# A nanobody against a Bradyrhizobium SET domain-containing protein

Our target was a SET domain-containing protein from Bradyrhizobium: MSQTNNVSKPPDRIYVGRSKINGFGLFSRRTITRGNVIEKLEGAVGPLATKRTIQIDRDKHLCSEYIDFLNHCCRPNARLRVEGRGIVLIAIEEIGRDRDEVTIDYNCSEYSLAESFSCRCCEPARFIGGYRHLLETGQGDYLSRIEQFALPHLLSISSEYLSHN

The starting nanobody, numbered sequentially along its chain, was: EVQLVESGGRLVRTGGSLRLSCAASGSTVITYEMGWFRQAPGKEREVVALIFEGTTSTWHADFVKGRFTISRDNAKNTVYLQMNSLKPEDTAVYYCAANEQSNNKFYWGQGTQVTVSS

Backbone model:
């Protein structure tokens, strides 16, 4: 039996809405100030990168109900922190309730993006292929800007890459 | 471009069931991200359920999980919303939408009214 509990619960913190970037995106029911947690996303972890996963470690890729809706922006308003078998989304800019789409930079989690694409957040559009692509094409200014947000596995893998090349 | 026509909205009792249909013409539904939205009086339009292009993969909003099911019939070029265990808060105009991902363009139906009486 589905029930509306007598427990006082706030509305869902995030929800899916129409994206100006790509199809559907994530939004917040609350204004979230910089530095605060937006939401925790948990789900199945497997070895295979797909267009529906986020890489959380060298060979670990998270699939979660809301990950499909987490769109890329080259200047995002959120970052990731890996926590157990999931991720925590953290605001790096204020996210206005019902207004600002939550975005991340896919280059901060994906070493090699499963399905590369041209971004829809910049003019001209940027090719989004993952952290490896930035290294291979010498995009040092971009790398310097995102260094503080790049997940640890990217730094470990890139250290191995640079020591052999 | 795709044209969408919703049907099936009507008055039903709390606990009742209803199936909405979204007939498409001008293009095939399998090539779009298709969805159902709803808008209650004085409220913002909200996403109810989605079915992704080229797949049978679906997503449902938490407020309808276990009660509503989106599906697609490619032969009839139609998307459905099966609504079970209806509640008064489900009262809204229900809209069908198609998103053409290549240009992020949305196409909308005219809506169908669902009213759930207590």
């Amino acid at each position: 039996m589905s029930q509306t509990n007598n427990v006082s619960k706030p509305p869902d913190r995030i929800y899916v809405g129409r994206s100006k970037i790509n199809g559907f995106g994530l939004f917040s029911r609350r204004t979230i100030t910089r530095g605060n947690v937006i939401e925790k996303l948990e789900g199945a972890v497997g070895p295979l990168a797909t267009k529906r996963t986020i890489q959380i470690d060298r060979d670990k890729h998270l699939c979660s109900e809301y990950i499909d809706f987490l769109n890329h922006c080259c200047r995002p308003n959120a970052r990731l922190r890996v926590e157990g078998r999931g991720i925590v989304l953290i605001a790096i800019e204020e996210i206005g309730r019902d207004r600002d789409e939550v975005t991340i930079d896919y280059n901060c989690s994906e070493y090699s993006l499963a399905e590369s694409f041209s971004c829809r957040c910049c003019e001209p559009a940027r090719f989004i292929g993952g952290y490896r692509h930035l290294l291979e094409t010498g995009q040092g200014d971009y790398l310097s800007r995102i260094e503080q947000f790049a997940l640890p596995h990217l730094l470990s893998i890139s250290s191995e890459y640079l020591s052999h090349n | 471009e795709v044209q969408l026509v919703e049907s099936g909205g009507r008055l039903v009792r709390t606990g009742g069931s209803l199936r909405l249909s979204c007939a498409a013409s001008g293009s095939t539904v399998i090539t779009y991200e298709m969805g159902w939205f709803r808008q209650a009086p004085g409220k913002e339009r909200e996403v109810v359920a989605l079915i992704f292009e080229g797949t049978t993969s679906t997503w449902h909003a938490d407020f309808v999980k276990g009660r509503f099911t989106i599906s697609r019939d490619n032969a009839k070029n139609t998307v459905y919303l099966q609504m079970n265990s209806l509640k008064p808060e489900d009262t809204a105009v229900y809209y069908c939408a198609a998103n053409e991902q290549s240009n992020n363009k949305f196409y909308w139906g005219q809506g169908t009214q669902v009213t759930v009486s207590s």

Every structure and effect here was computed, not measured, with effects judged by comparing predicted interfaces.

## CDR2 and CDR3

We begin with F52Y + N99S, which came out level with the starting design in the prediction. In CDR2, F52 had rested against target R52 and F69; the tyrosine kept R52, left F69 and hydrogen-bonded to target D68. In CDR3, S99 settled against target G23, which N99 had only grazed. The pose also shifted, so gains and losses may have cancelled. The start remained our working design.

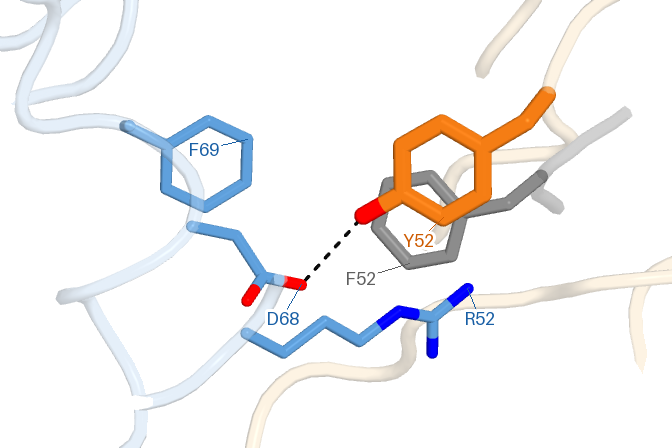
F52Y beside target R52, D68 and F69, with the old side chain gray, the new one orange and target residues blue. Dashes in these pictures mark polar contacts in a single prediction; the text goes by what most predictions agree on, which may be fewer bonds.

F106Y was strongly disfavored by the calculation. The CDR3 phenylalanine had lain against target R18, G23 and F24, and with one added hydroxyl the nanobody could no longer be placed reliably. Perhaps the ring tip had no room for a polar group.

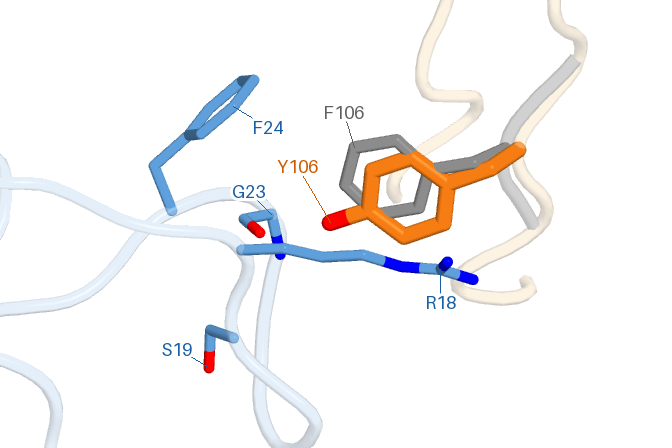
F106Y laid onto the working design's pose, near target R18, G23 and F24.

N99H + F106D came out far behind in the prediction. It put a ring beside target G23 and replaced the ring on target R18, G23 and F24 with a carboxylate. No dependable pose emerged, and this variant alone could not separate the two effects.

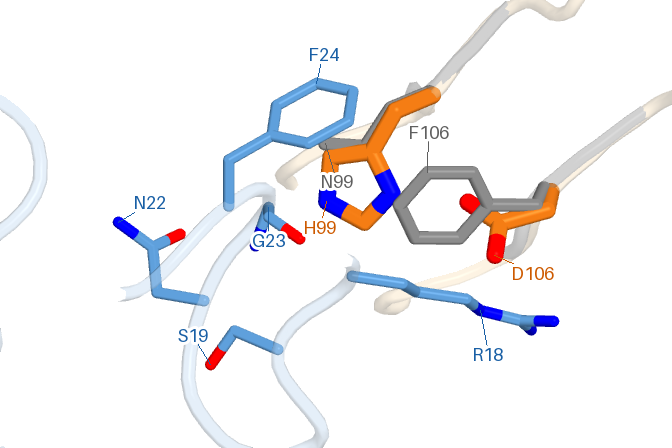
N99H + F106D laid onto the working design's pose, near target R18, G23 and F24.

W59Y, in CDR2, was predicted to boost binding. Tyrosine covered the same target residues as tryptophan, V16, E65, Y66 and F69, though without the hydrogen bond to E65. Nearby, the binder's D62 gave up a hydrogen bond to target Y66, escaped the like charge of E65, and gained a salt bridge to target R29 and a hydrogen bond to the backbone of target D12. The smaller ring may have let this framework aspartate find better partners. W59Y entered the working design.

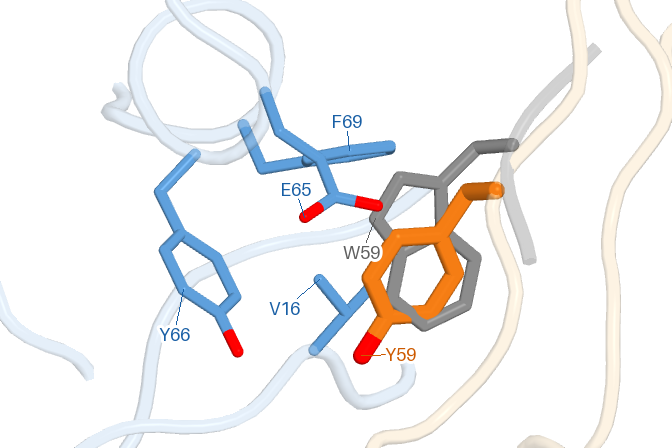
W59Y among target V16, E65, Y66 and F69.

The calculation heavily disfavored L50F + Y59I. L50 had sat against target F24 and F69, with Y59 sharing F69. Enlarging one side chain while removing the other's ring left no trustworthy pose, and either substitution could have been responsible.

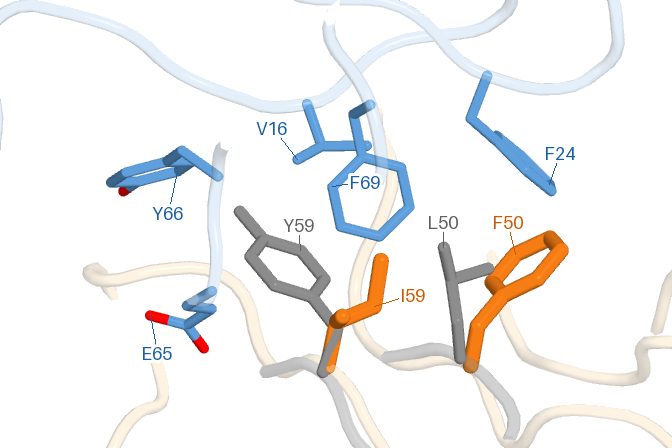
L50F + Y59I laid onto the working design's pose, near target V16, F24, Y66 and F69.

## CDR3 around target G23

F106W was expected to hurt binding. Tryptophan still reached target R18, G23 and F24, so the contacts did not explain the loss, although the larger ring may have fitted less comfortably.

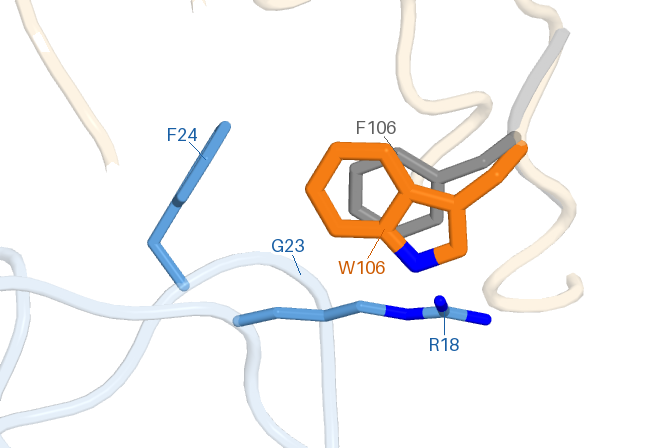
F106W beside target R18, G23 and F24.

F106D, now on its own, fell far behind in the prediction and gave no reliable pose. You might expect aspartate to pair with target R18, but a short, charged side chain probably could not replace the broad nonpolar face lying across R18, G23 and F24.

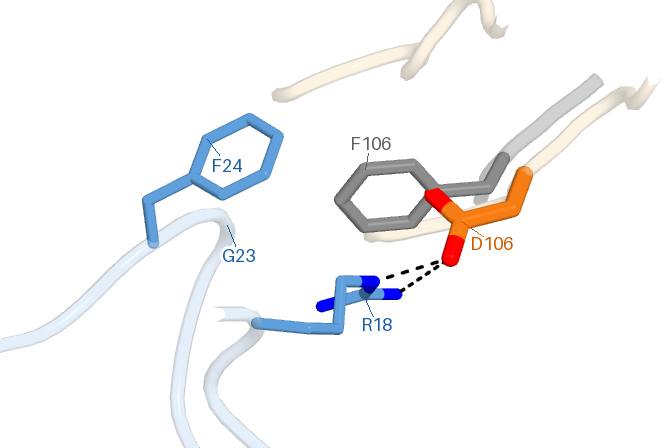
F106D with target R18, G23 and F24.

F106Y, this time with Y59 in place, was again strongly disfavored by the calculation. Where phenylalanine had nestled against target R18, G23 and F24, tyrosine yielded no convincing complex, suggesting that the hydroxyl was unwelcome in either background.

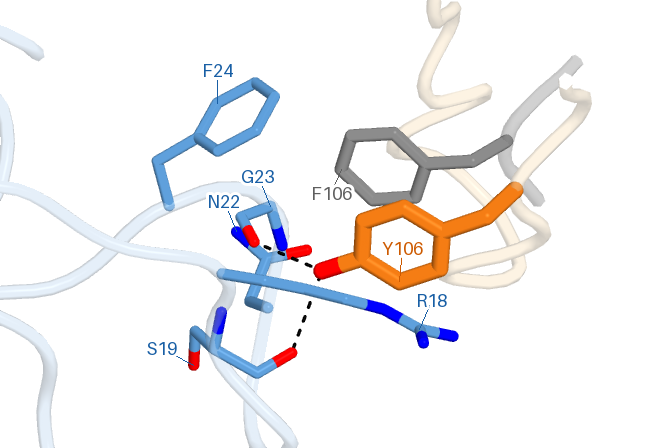
F106Y near target R18, S19, G23 and F24.

N99H alone came out ahead in the prediction. Asparagine had only brushed target G23, whereas histidine packed against it. Glycine leaves its backbone exposed, and a flat ring plausibly covered it well. Serine had also made contact, without a net gain, but only alongside F52Y. This result pointed to F106D as the liability in N99H + F106D, and we carried N99H forward.

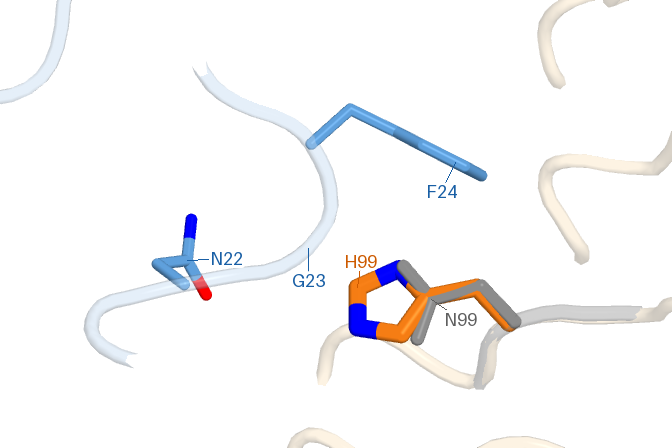
N99H beside target N22, G23 and F24.

## The side chains around target F24

E33L + F52W was predicted to diminish binding sharply. E33, in CDR1, had been at the fringe of target F24, while F52 lay on target R52 and F69. With both replaced, the pose became uncertain. Crowding by tryptophan was one possibility, but neither substitution was tested alone.

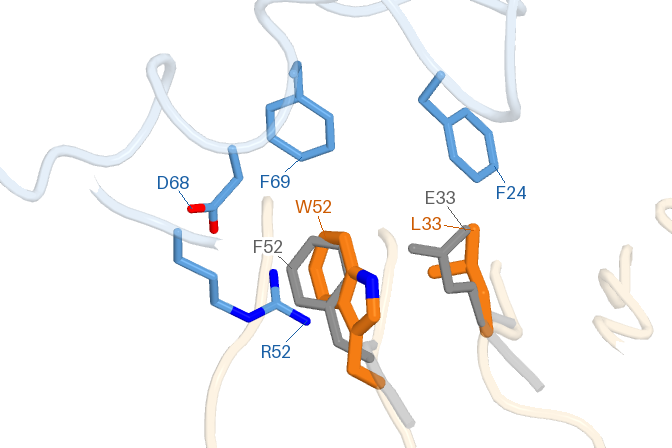
E33L + F52W laid onto the working design's pose, near target F24, R52 and F69.

Q101I + F106L landed far behind in the prediction. Q101 had skimmed target R120, and I101 hydrogen-bonded to it through the binder's backbone. Meanwhile, L106 held target R18 but lost G23 and F24. That loss fitted the apparent need for phenylalanine, though Q101I may have contributed.

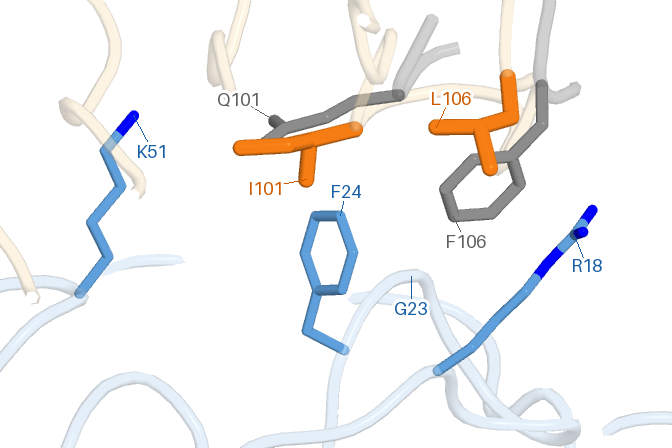
Q101I + F106L with target R18, G23, F24 and K51.

## The target helix and the loop around N22

Y59W, a return to tryptophan, was strongly disfavored by the calculation. The ring regained its hydrogen bond to target E65 but lost contact with Y66 in the same helix. The binder's D62 moved back near the like charge of E65 and lost its bond to target D12, while framework V47 traded target G17 and F24 for V16. The extra hydrogen bond apparently did not pay for these rearrangements.

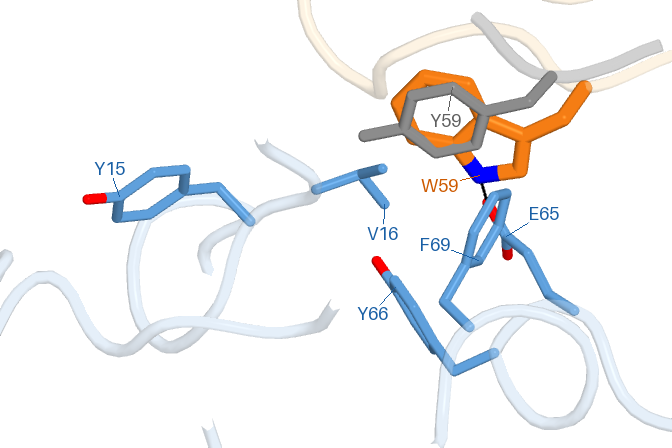
Y59W among target V16, E65, Y66 and F69.

Y59W + E100D was expected to hurt binding badly. Binder position 100 made no consistent target contact with either side chain. W59 retained tyrosine's partners here, including target Y66, yet V47 shifted as before and D62 again lost target D12. This suggested that tryptophan's cost lay in its effect on neighboring binder residues.

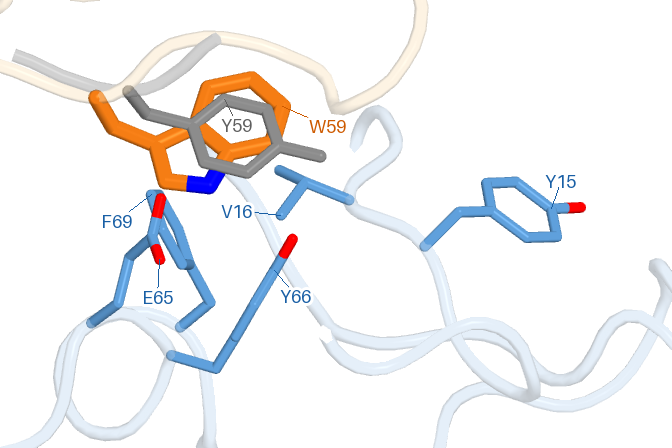
The Y59W substitution of Y59W + E100D, near target V16, E65, Y66 and F69.

With Y59L, the design dropped far behind in the prediction and had no well-defined pose. Leucine is hydrophobic, but it probably lacked the reach and flat face with which tyrosine spanned target V16, E65, Y66 and F69.

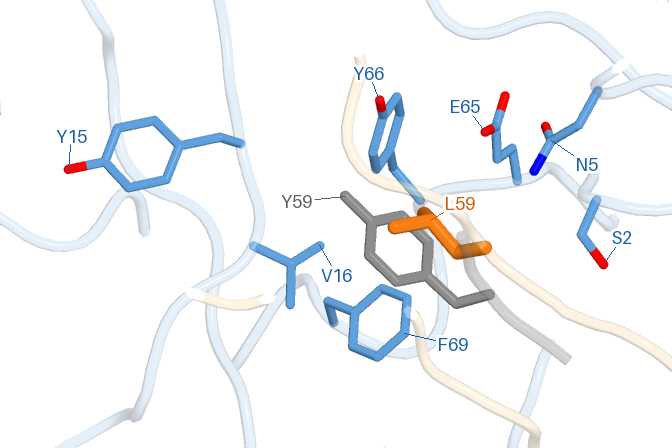
Y59L near target Y15, V16, E65, Y66 and F69.

N104H, in CDR3, was predicted to diminish binding greatly. Asparagine had hydrogen-bonded to the backbone of target G23 and leaned on target R120. Histidine stayed on R120 and bonded to it and to target N22, but the G23 bond disappeared, as did the salt bridge from binder D62 to target R29. The small amide's fit to the backbone seemed to matter more than the new bonds.

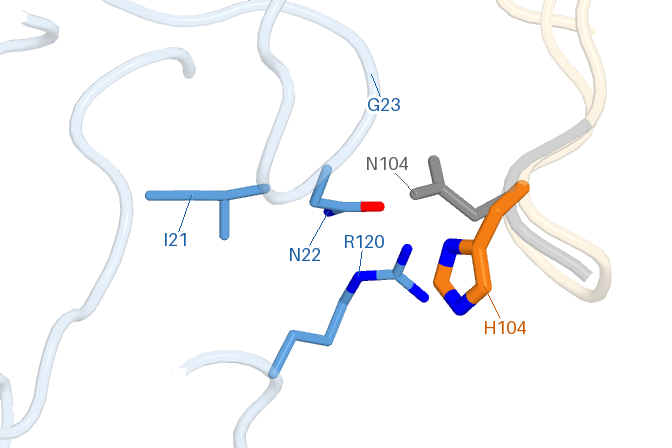
N104H beside target I21, N22, G23 and R120.

The calculation disfavored Y59W + F106Y by a wide margin. Changing both the ring on the target helix and the ring on target R18, G23 and F24 left no credible pose, consistent with each substitution's showing alone.

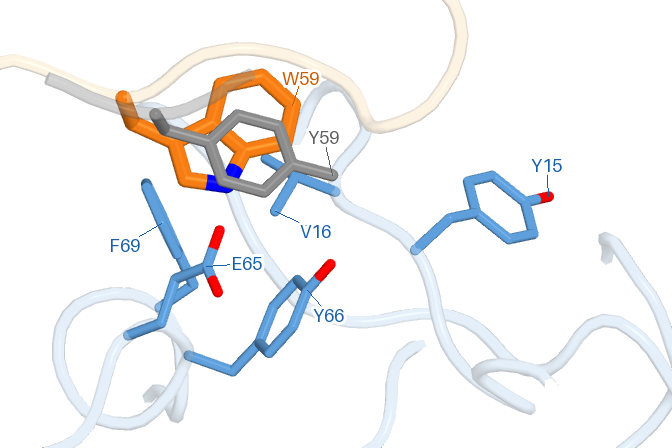
The Y59W substitution of Y59W + F106Y, near target V16, E65, Y66 and F69.

## CDR1 and CDR2 at target F24 and F69

E33T + L50V was favored by the calculation. T33 packed against target F24, which glutamate had scarcely reached, and V50 preserved leucine's contacts with target F24 and F69. Elsewhere, the binder's V47 added target V16, F52 added target D68, and H99 hydrogen-bonded to the backbone of target G23. Shorter, uncharged side chains may have let the surfaces settle closer, though we cannot divide the credit. Both joined the working design.

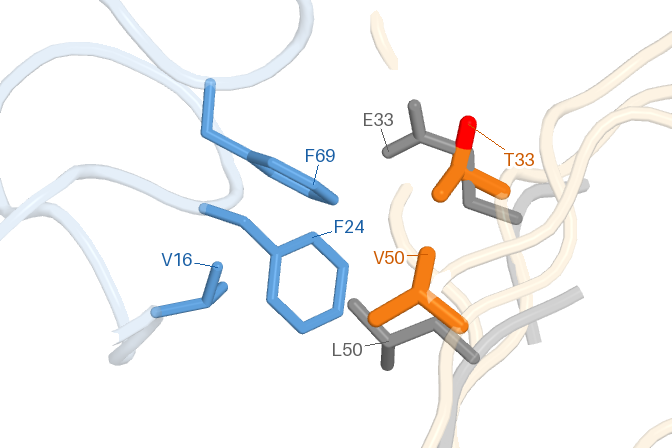
E33T + L50V beside target V16, F24 and F69.

## The whole interface

The best design overall carried E33T + L50V + W59Y + N99H and came out far ahead of the start, with a confidently predicted interface: EVQLVESGGRLVRTGGSLRLSCAASGSTVITYTMGWFRQAPGKEREVVAVIFEGTTSTYHADFVKGRFTISRDNAKNTVYLQMNSLKPEDTAVYYCAAHEQSNNKFYWGQGTQVTVSS

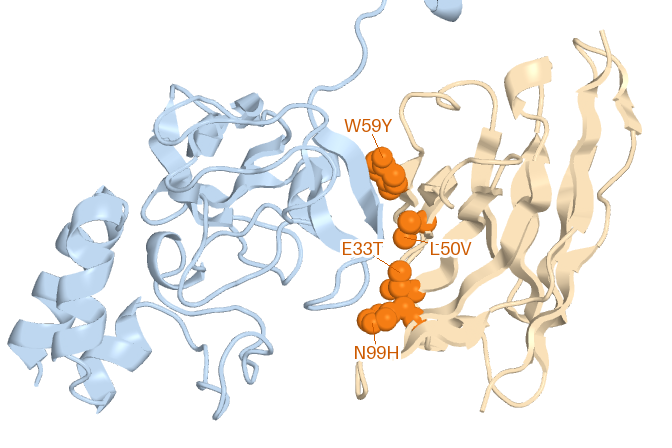
The whole complex, with the target pale blue, the binder pale orange and side chains that differ from the start as orange spheres.

So what did this target want from a binder? The predictions favored two closely fitted aromatic side chains: phenylalanine at 106, against target R18, G23 and F24, and tyrosine at 59, across target V16, E65, Y66 and F69. Around target F24 and F69, they favored the compact pair T33 and V50, alongside the binder's F37, V47 and F52.

At the backbone of target G23, they favored histidine at 99 and asparagine at 104, both able to hydrogen-bond there. Modelled salt bridges from binder E53, D62 and K65 to target K51, R29 and E65, respectively, completed the picture, although those binder positions were never varied.

The predictions argued against a hydroxyl, a negative charge or a larger ring at 106, tryptophan or leucine at 59, and histidine at 104. Extra bulk at 50 or 52, and leucine at 106, also looked risky, but that evidence came only from paired substitutions.